Scientist: The target is a mycothiol-dependent maleylpyruvate isomerase metal-binding domain-containing protein from Chloroflexota: MTTTPIQTELLAALEQERITLSDLLPRFSDEQWRANTRSDGWTVHDIAMHIADSSYGLSLIILGEVQPNLPVNPETGWMDVDDLNEQRRQKNAALDRDKVMQRVTGSFDHARRAIEHTDDLDAPGPLGPSRTKRSWLQQIVSHVESHRQELEELIEQP

The starting minibinder has 88 residues: MDLFALYDRLVASGRSGISREEARELLLAALKLPIRSDGFVQLQDGESAFGTPSEIKEFFREIAETSEDADVLARAFLVVVKKARRAQ

Predicted structure:
């Protein structure tokens, strides 16, 4: 198995995000975990689980182990996962913090596997012809980075 | 103009009768609102955006600047306003 330069870069970036989140998430107190929020009311708990859910789900879709099942929003005519993400947030609200931490850790294992095992990086990705598998793998890492930055803002709240 | 009330009216009554120029101006106005987005958006024809509010806005700003299709512009308006409502 030969890892391309872009796969090497993505694995290194993913590992850096894993390390950063592993250091950051334990620093929230139990009170902050449930009380510190983004402007839309998502808590630290919600953001951490969304990282886990998104990384896990997209990794399995890219690997071909799960088929995408994303219905068109009837009001707008577009595929848009915000409603699905809100449903997931509500379902995950009862998980305790230790379970959330386990889910985050497991999601990085799946993301690593997706980056390592995806061949033919210039082939069309699994979510339409406009983006390559390479582009979707890059999205896994950038999506984690984006939400990690939100968590860095939340640790600074009083 | 209350873009949230307009969203509700267009969903209830349909988008017919909106000119391309009107739809473009509505989309540009909606792009001034703060938005929340935590996943991806995909047009029926396969173009998609995924990521932060800034990445989503960049995608829709490109549509606002280049599309010649009133219905595409009006649907893009609806998406942006729906995301702005989540940011309230």
């Amino acid at each position: 198995m030969t890892t391309t330069p872009i796969q090497t870069e993505l694995l290194a970036a993913l590992e850096q995000e894993r390390i950063t989140l592993s250091d950051l998430l334990p620093r929230f107190s139990d009170e902050q975990w449930r009380a510190n929020t983004r402007s839309d009311g998502w808590t630290v708990h919600d953001i951490a689980m969304h990282i886990a859910d998104s990384s896990y789900g997209l990794s399995l879709i890219i690997l071909g182990e799960v088929q995408p099942n994303l219905p068109v929003n009837p009001e707008t005519g577009w595929m848009d996962v915000d409603d699905l993400n809100e449903q997931r947030r509500q379902k995950n609200a009862a998980l305790d913090r230790d379970k959330v931490m386990q889910r985050v850790t497991g999601s990085f294992d799946h993301a690593r596997r997706a980056i390592e095992h995806t061949d033919d990086l210039d082939a069309p990705g699994p979510l339409g012809p406009s983006r390559t598998k390479r582009s979707w793998l890059q999205q896994i890492v950038s999506h984690v980075e984006s939400h990690r930055q939100e968590l860095e803002e939340l640790i600074e709240q009083p | 103009m209350d873009l949230f009330a307009l969203y509700d009216r267009l969903v209830a009554s349909g988008r017919s009768g909106i000119s391309r120029e009107e739809a473009r101006e509505l989309l540009l106005a909606a792009l001034k609102l703060p938005i929340r987005s935590d996943g991806f958006v995909q047009l029926q024809d396969g173009e998609s955006a995924f990521g932060t509010p800034s990445e989503i806005k960049e995608f829709f700003r490109e549509i606002a600047e280049t599309s010649e299709d009133a219905d595409v512009l009006a649907r893009a308006f609806l998406v942006v306003v729906k995301k702005a409502r989540r940011a309230q």

Where does it sit?

Colleague: It lies along a target stretch bearing W78 and the acidic D80, D82 and D83, and reaches loops around target R38 and S130. Every structure and binding outcome here is predicted, and none is measured.

Scientist: What happens with binder mutations L43P and E47D?

Colleague: The variant is more likely to bind, by the model, and becomes the working design. Proline keeps leucine's packing against target W78. In the second strand, E47 only grazes target S130, whereas the shorter D47 hydrogen-bonds to it and rests against P129. Binder S37 and D38 also gain hydrogen bonds, and neither mutation can be credited alone.

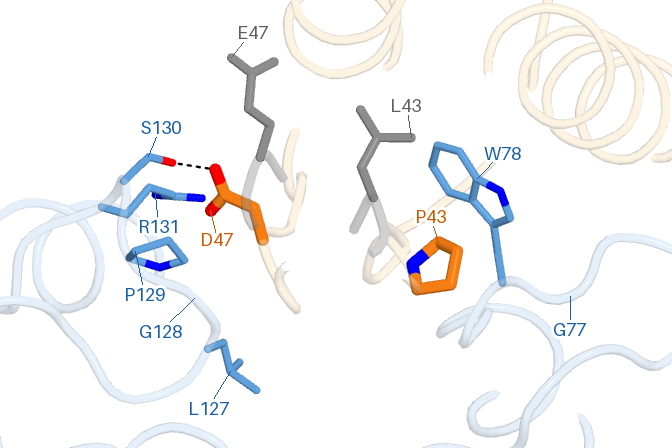
E47D and L43P near target W78, P129 and S130, with old side chains gray, new ones orange and target residues blue. Each close-up shows one of several predicted models, with close polar atoms joined by dashes; only those that persist from model to model count as bonds in the text.

Scientist: And R75D with K82G?

Colleague: Binding becomes far less likely, and the model cannot place the binder reliably. In the working design's fourth helix, R75 lies against target W78 and K82 forms salt bridges with target D80 and D83. Removing positive charges and adding a negative one probably suits this acidic stretch poorly.

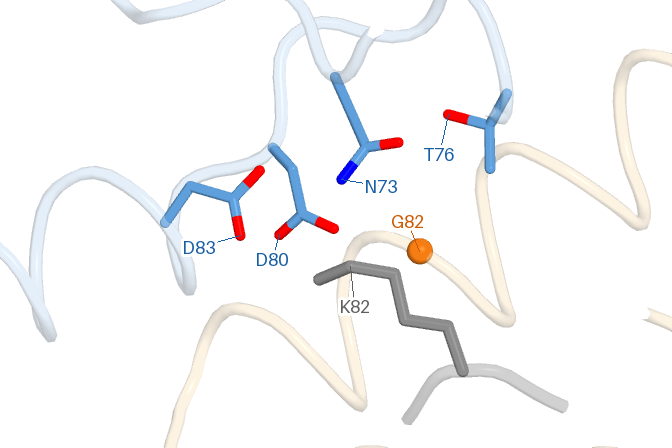
K82G overlaid on the earlier pose, near target N73, D80 and D83.

Scientist: What about R36L and D45E?

Colleague: The model rates this variant less likely to bind. Leucine in the binder's loop still touches target R38 and D40, but cannot make arginine's hydrogen bond to S39 or salt bridge with E150, which may explain the drop. Binder position 45 has no stable contact either way.

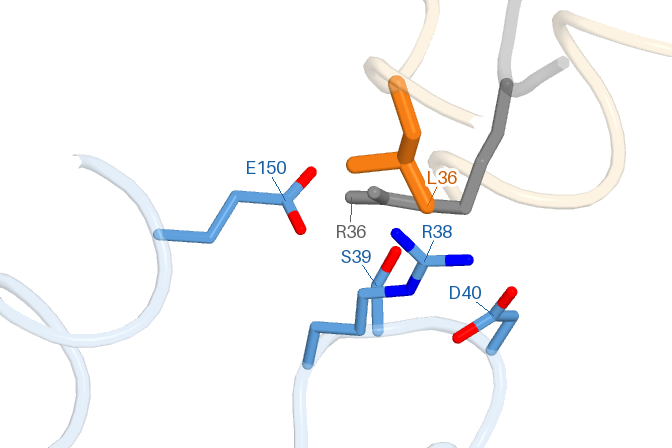
R36L beside target R38, S39, D40 and E150.

Scientist: How do D38L and D47I fare?

Colleague: They lower the predicted likelihood of binding. Binder loop residue 38 loses its hydrogen bonds to target H50, H147 and D82, and I47 loses hold of target P129 and S130. Hydrophobic side chains seem poor substitutes among these polar partners.

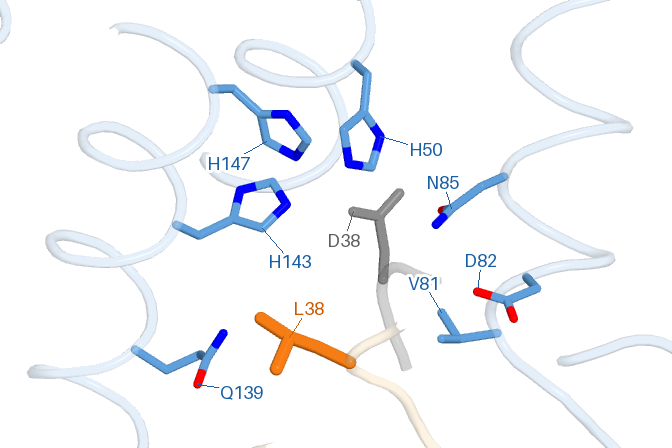
D38L near target H50, D82 and H147.

Scientist: What do P43M and Q44P do?

Colleague: By the model, binding is far less likely, with no dependable pose. In the working design's loop, P43 rests on target W78 and Q44 has no lasting partner. Moving the proline along may reshape that loop, though no new contacts are available to confirm it.

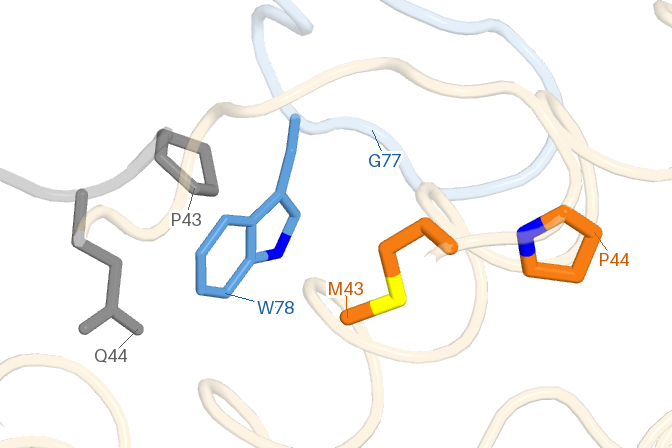
P43M and Q44P overlaid on the earlier pose, beside target G77 and W78.

Scientist: And F50A with K83A?

Colleague: This variant is much less likely to bind, and its modelled placement is uncertain. The alanines remove a loop ring that packs against target W136 and Q139, and a helix charge that pairs with target D80 and D82. Either loss could be responsible.

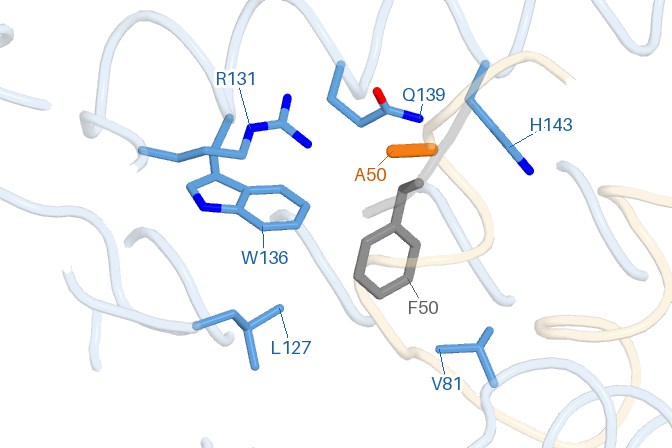
F50A overlaid on the earlier pose, near target L127, W136 and Q139.

Scientist: What about D38F and G39P?

Colleague: The model makes binding less likely. P39 settles against target V81, but F38 finds no steady partner to replace aspartate's hydrogen bonds. Binder R36 and S37 also lose theirs to target S39 and D82, suggesting a wider disturbance of the loop.

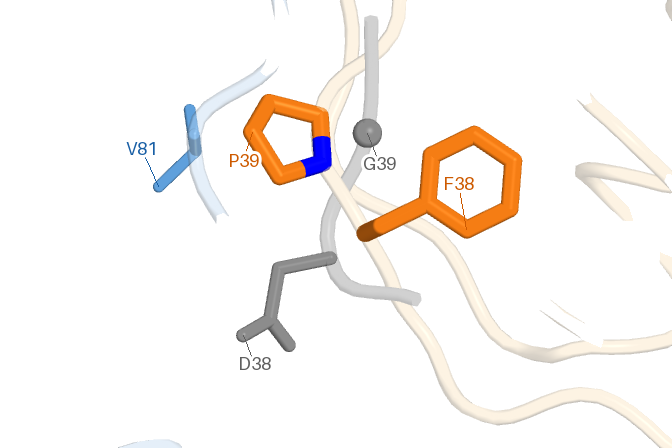
D38F and G39P beside target V81, with the old binder overlaid on the new pose.

Scientist: How do K83N and R86N turn out?

Colleague: Predicted binding is far less likely, and no reliable arrangement emerges. Binder K83 forms salt bridges with target D80 and D82, and binder R86 with target D40 and D82. Asparagine is shorter and neutral, so it probably cannot replace that attraction.

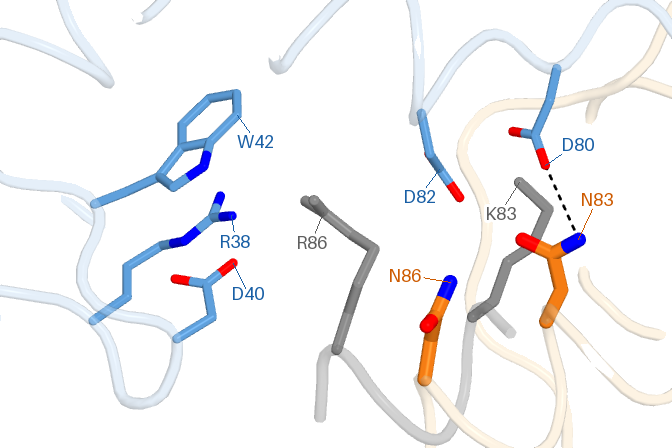
R86N and K83N near target D40, D80 and D82.

Scientist: And R36N with I63K?

Colleague: The model finds it far less likely to bind and gives no trustworthy pose. N36 gives up the charge that pairs with target E150. I63, in the binder's third helix, only brushes target W78, but lysine there might upset hydrophobic packing within the binder. The effects cannot be separated.

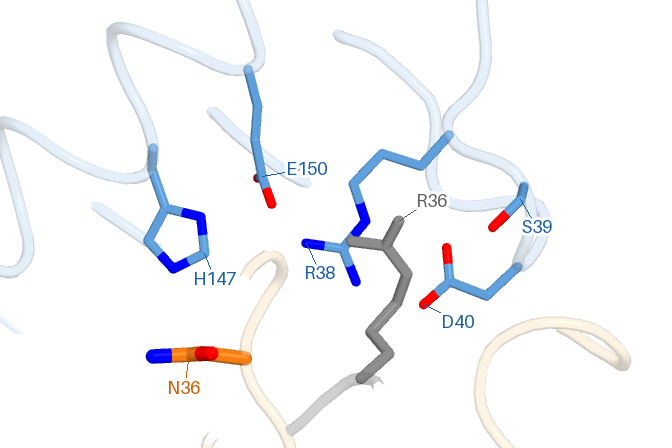
R36N overlaid on the earlier pose, near target S39, D40 and E150.

Scientist: What comes of K82Y and K83N?

Colleague: The chance of binding falls sharply in the model, leaving the pose unresolved. These binder lysines together engage target D80, D82 and D83. Tyrosine and asparagine can hydrogen-bond but are uncharged, which suggests that polarity alone is insufficient here.

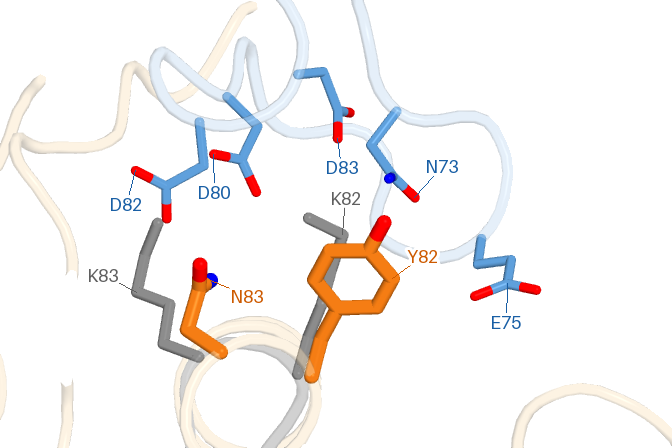
K82Y and K83N overlaid on the earlier pose, near target D80, D82 and D83.

Scientist: What about S37N and D47S?

Colleague: That pair is less likely to bind, by the model. N37 loses serine's hydrogen bond to target D82, and S47 merely skims target S130, where aspartate packs and hydrogen-bonds. Gains elsewhere, including binder F40 against target M79, apparently do not compensate.

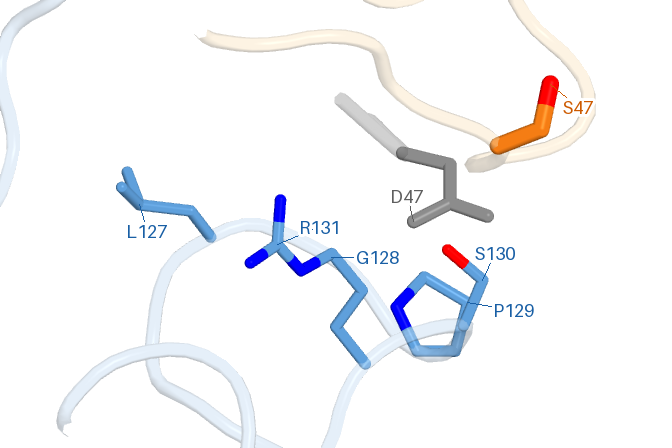
D47S beside target P129 and S130.

Scientist: How do Q42M and F60L fare?

Colleague: The model rates this variant far more likely to bind, and it becomes the working design. In the first strand, Q42 hardly reaches target W78 and M79, while M42 packs against W78. L60, in the third helix, keeps phenylalanine's contact with that tryptophan. Flexible, nonpolar methionine and the smaller leucine may fit its ring better, though neither is tested alone. Binder R75 gains a hydrogen bond to the target T76 backbone, while binder D38 loses those to target H50 and H147, so these appear dispensable.

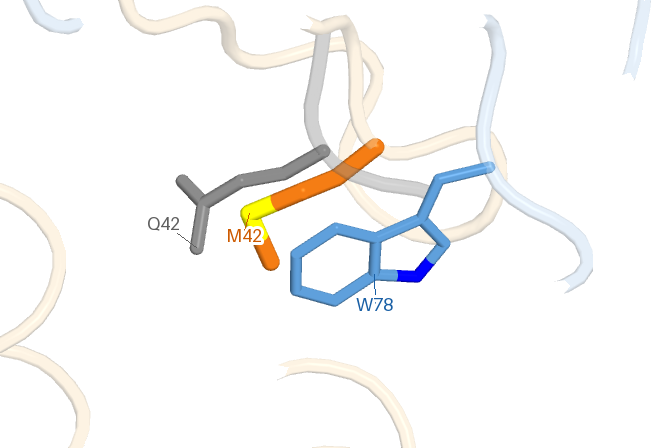
Q42M beside target W78.

Scientist: And S48F with A49V?

Colleague: Binding is predicted to be less likely. In the second strand, F48 keeps the backbone pairing with target L127 and adds packing against P68, L70 and W136, but lacks serine's side-chain hydrogen bond to the L127 backbone. That bond may matter more than added bulk. Binder position 49 makes no stable target contact either way, though valine could affect the fold.

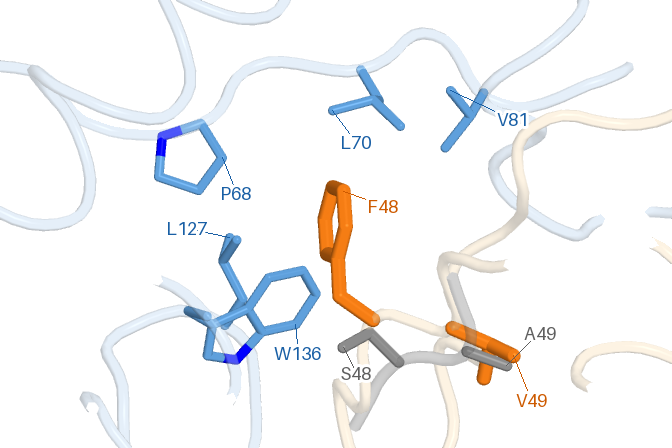
S48F and A49V near target P68, L70, L127 and W136.

Scientist: What do Q44P and A49V do together?

Colleague: They leave the variant less likely to bind, by the model. Unlike glutamine, P44 packs against target G77 and W78, while V49 remains uninvolved. Binder R36 loses its hydrogen bond to target S39, but the contacts offer no clear explanation.

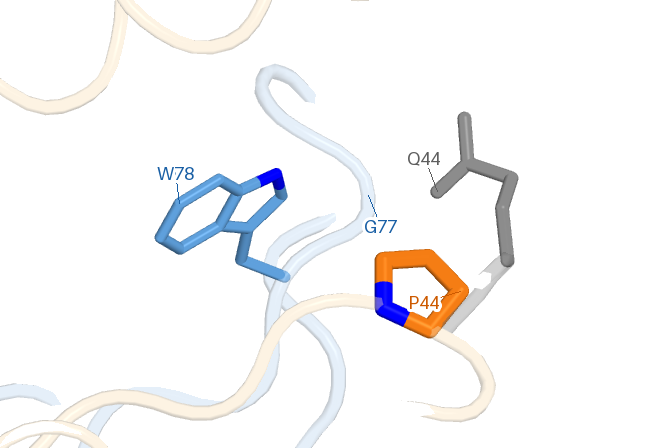
Q44P beside target G77 and W78, with the old binder overlaid on the new pose.

Scientist: And Q44P with E58A?

Colleague: The modelled likelihood of binding drops. P44 again meets target G77 and W78, and position 58, in the binder's third helix, has no steady contact before or after. Binder R36 loses its bond to target S39, and binder R86 its salt bridge with target D40. Every variant containing Q44P fares worse, so proline may strain this loop, although it never appears alone.

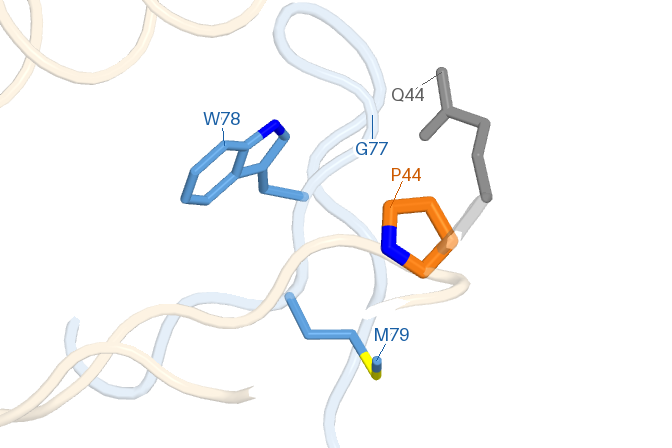
Q44P near target G77, W78 and M79, with the old binder overlaid on the new pose.

Scientist: Which design is best overall?

Colleague: The one carrying Q42M, L43P, E47D and F60L. By the model, it is far more likely to bind than the start, with a confidently predicted interface: MDLFALYDRLVASGRSGISREEARELLLAALKLPIRSDGFVMPQDGDSAFGTPSEIKEFLREIAETSEDADVLARAFLVVVKKARRAQ

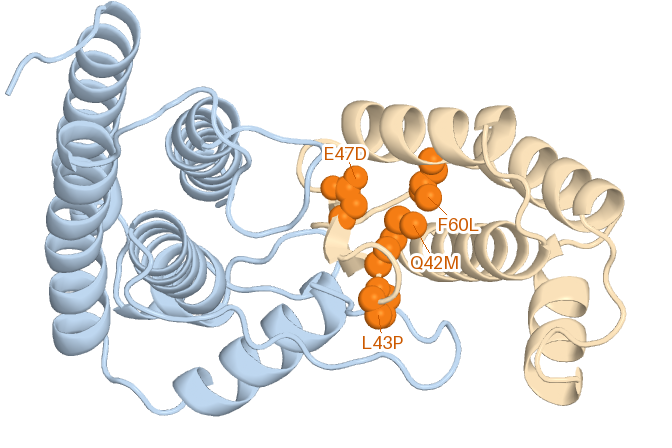
The final complex, with the target pale blue, the binder pale orange and side chains that differ from the start as orange spheres.

Scientist: So what does this target want from a binder?

Colleague: The predictions favor nonpolar packing around target W78, supplied by binder F40, M42, P43, L60 and V79, with R75 alongside. They favor long, positive side chains at binder 82, 83 and 86, facing target D40, D80, D82 and D83. Along target L127 to S130, they favor short hydrogen-bonding residues, binder D47 and S48, with aromatic F50 nearby against target W136.

Because the mutations come in pairs, individual preferences remain inferences. Still, the predictions argue against stripping positive charge from the fourth helix, putting hydrophobic residues at binder 36 or 38, adding bulk at 48 and 49, or placing proline at 44.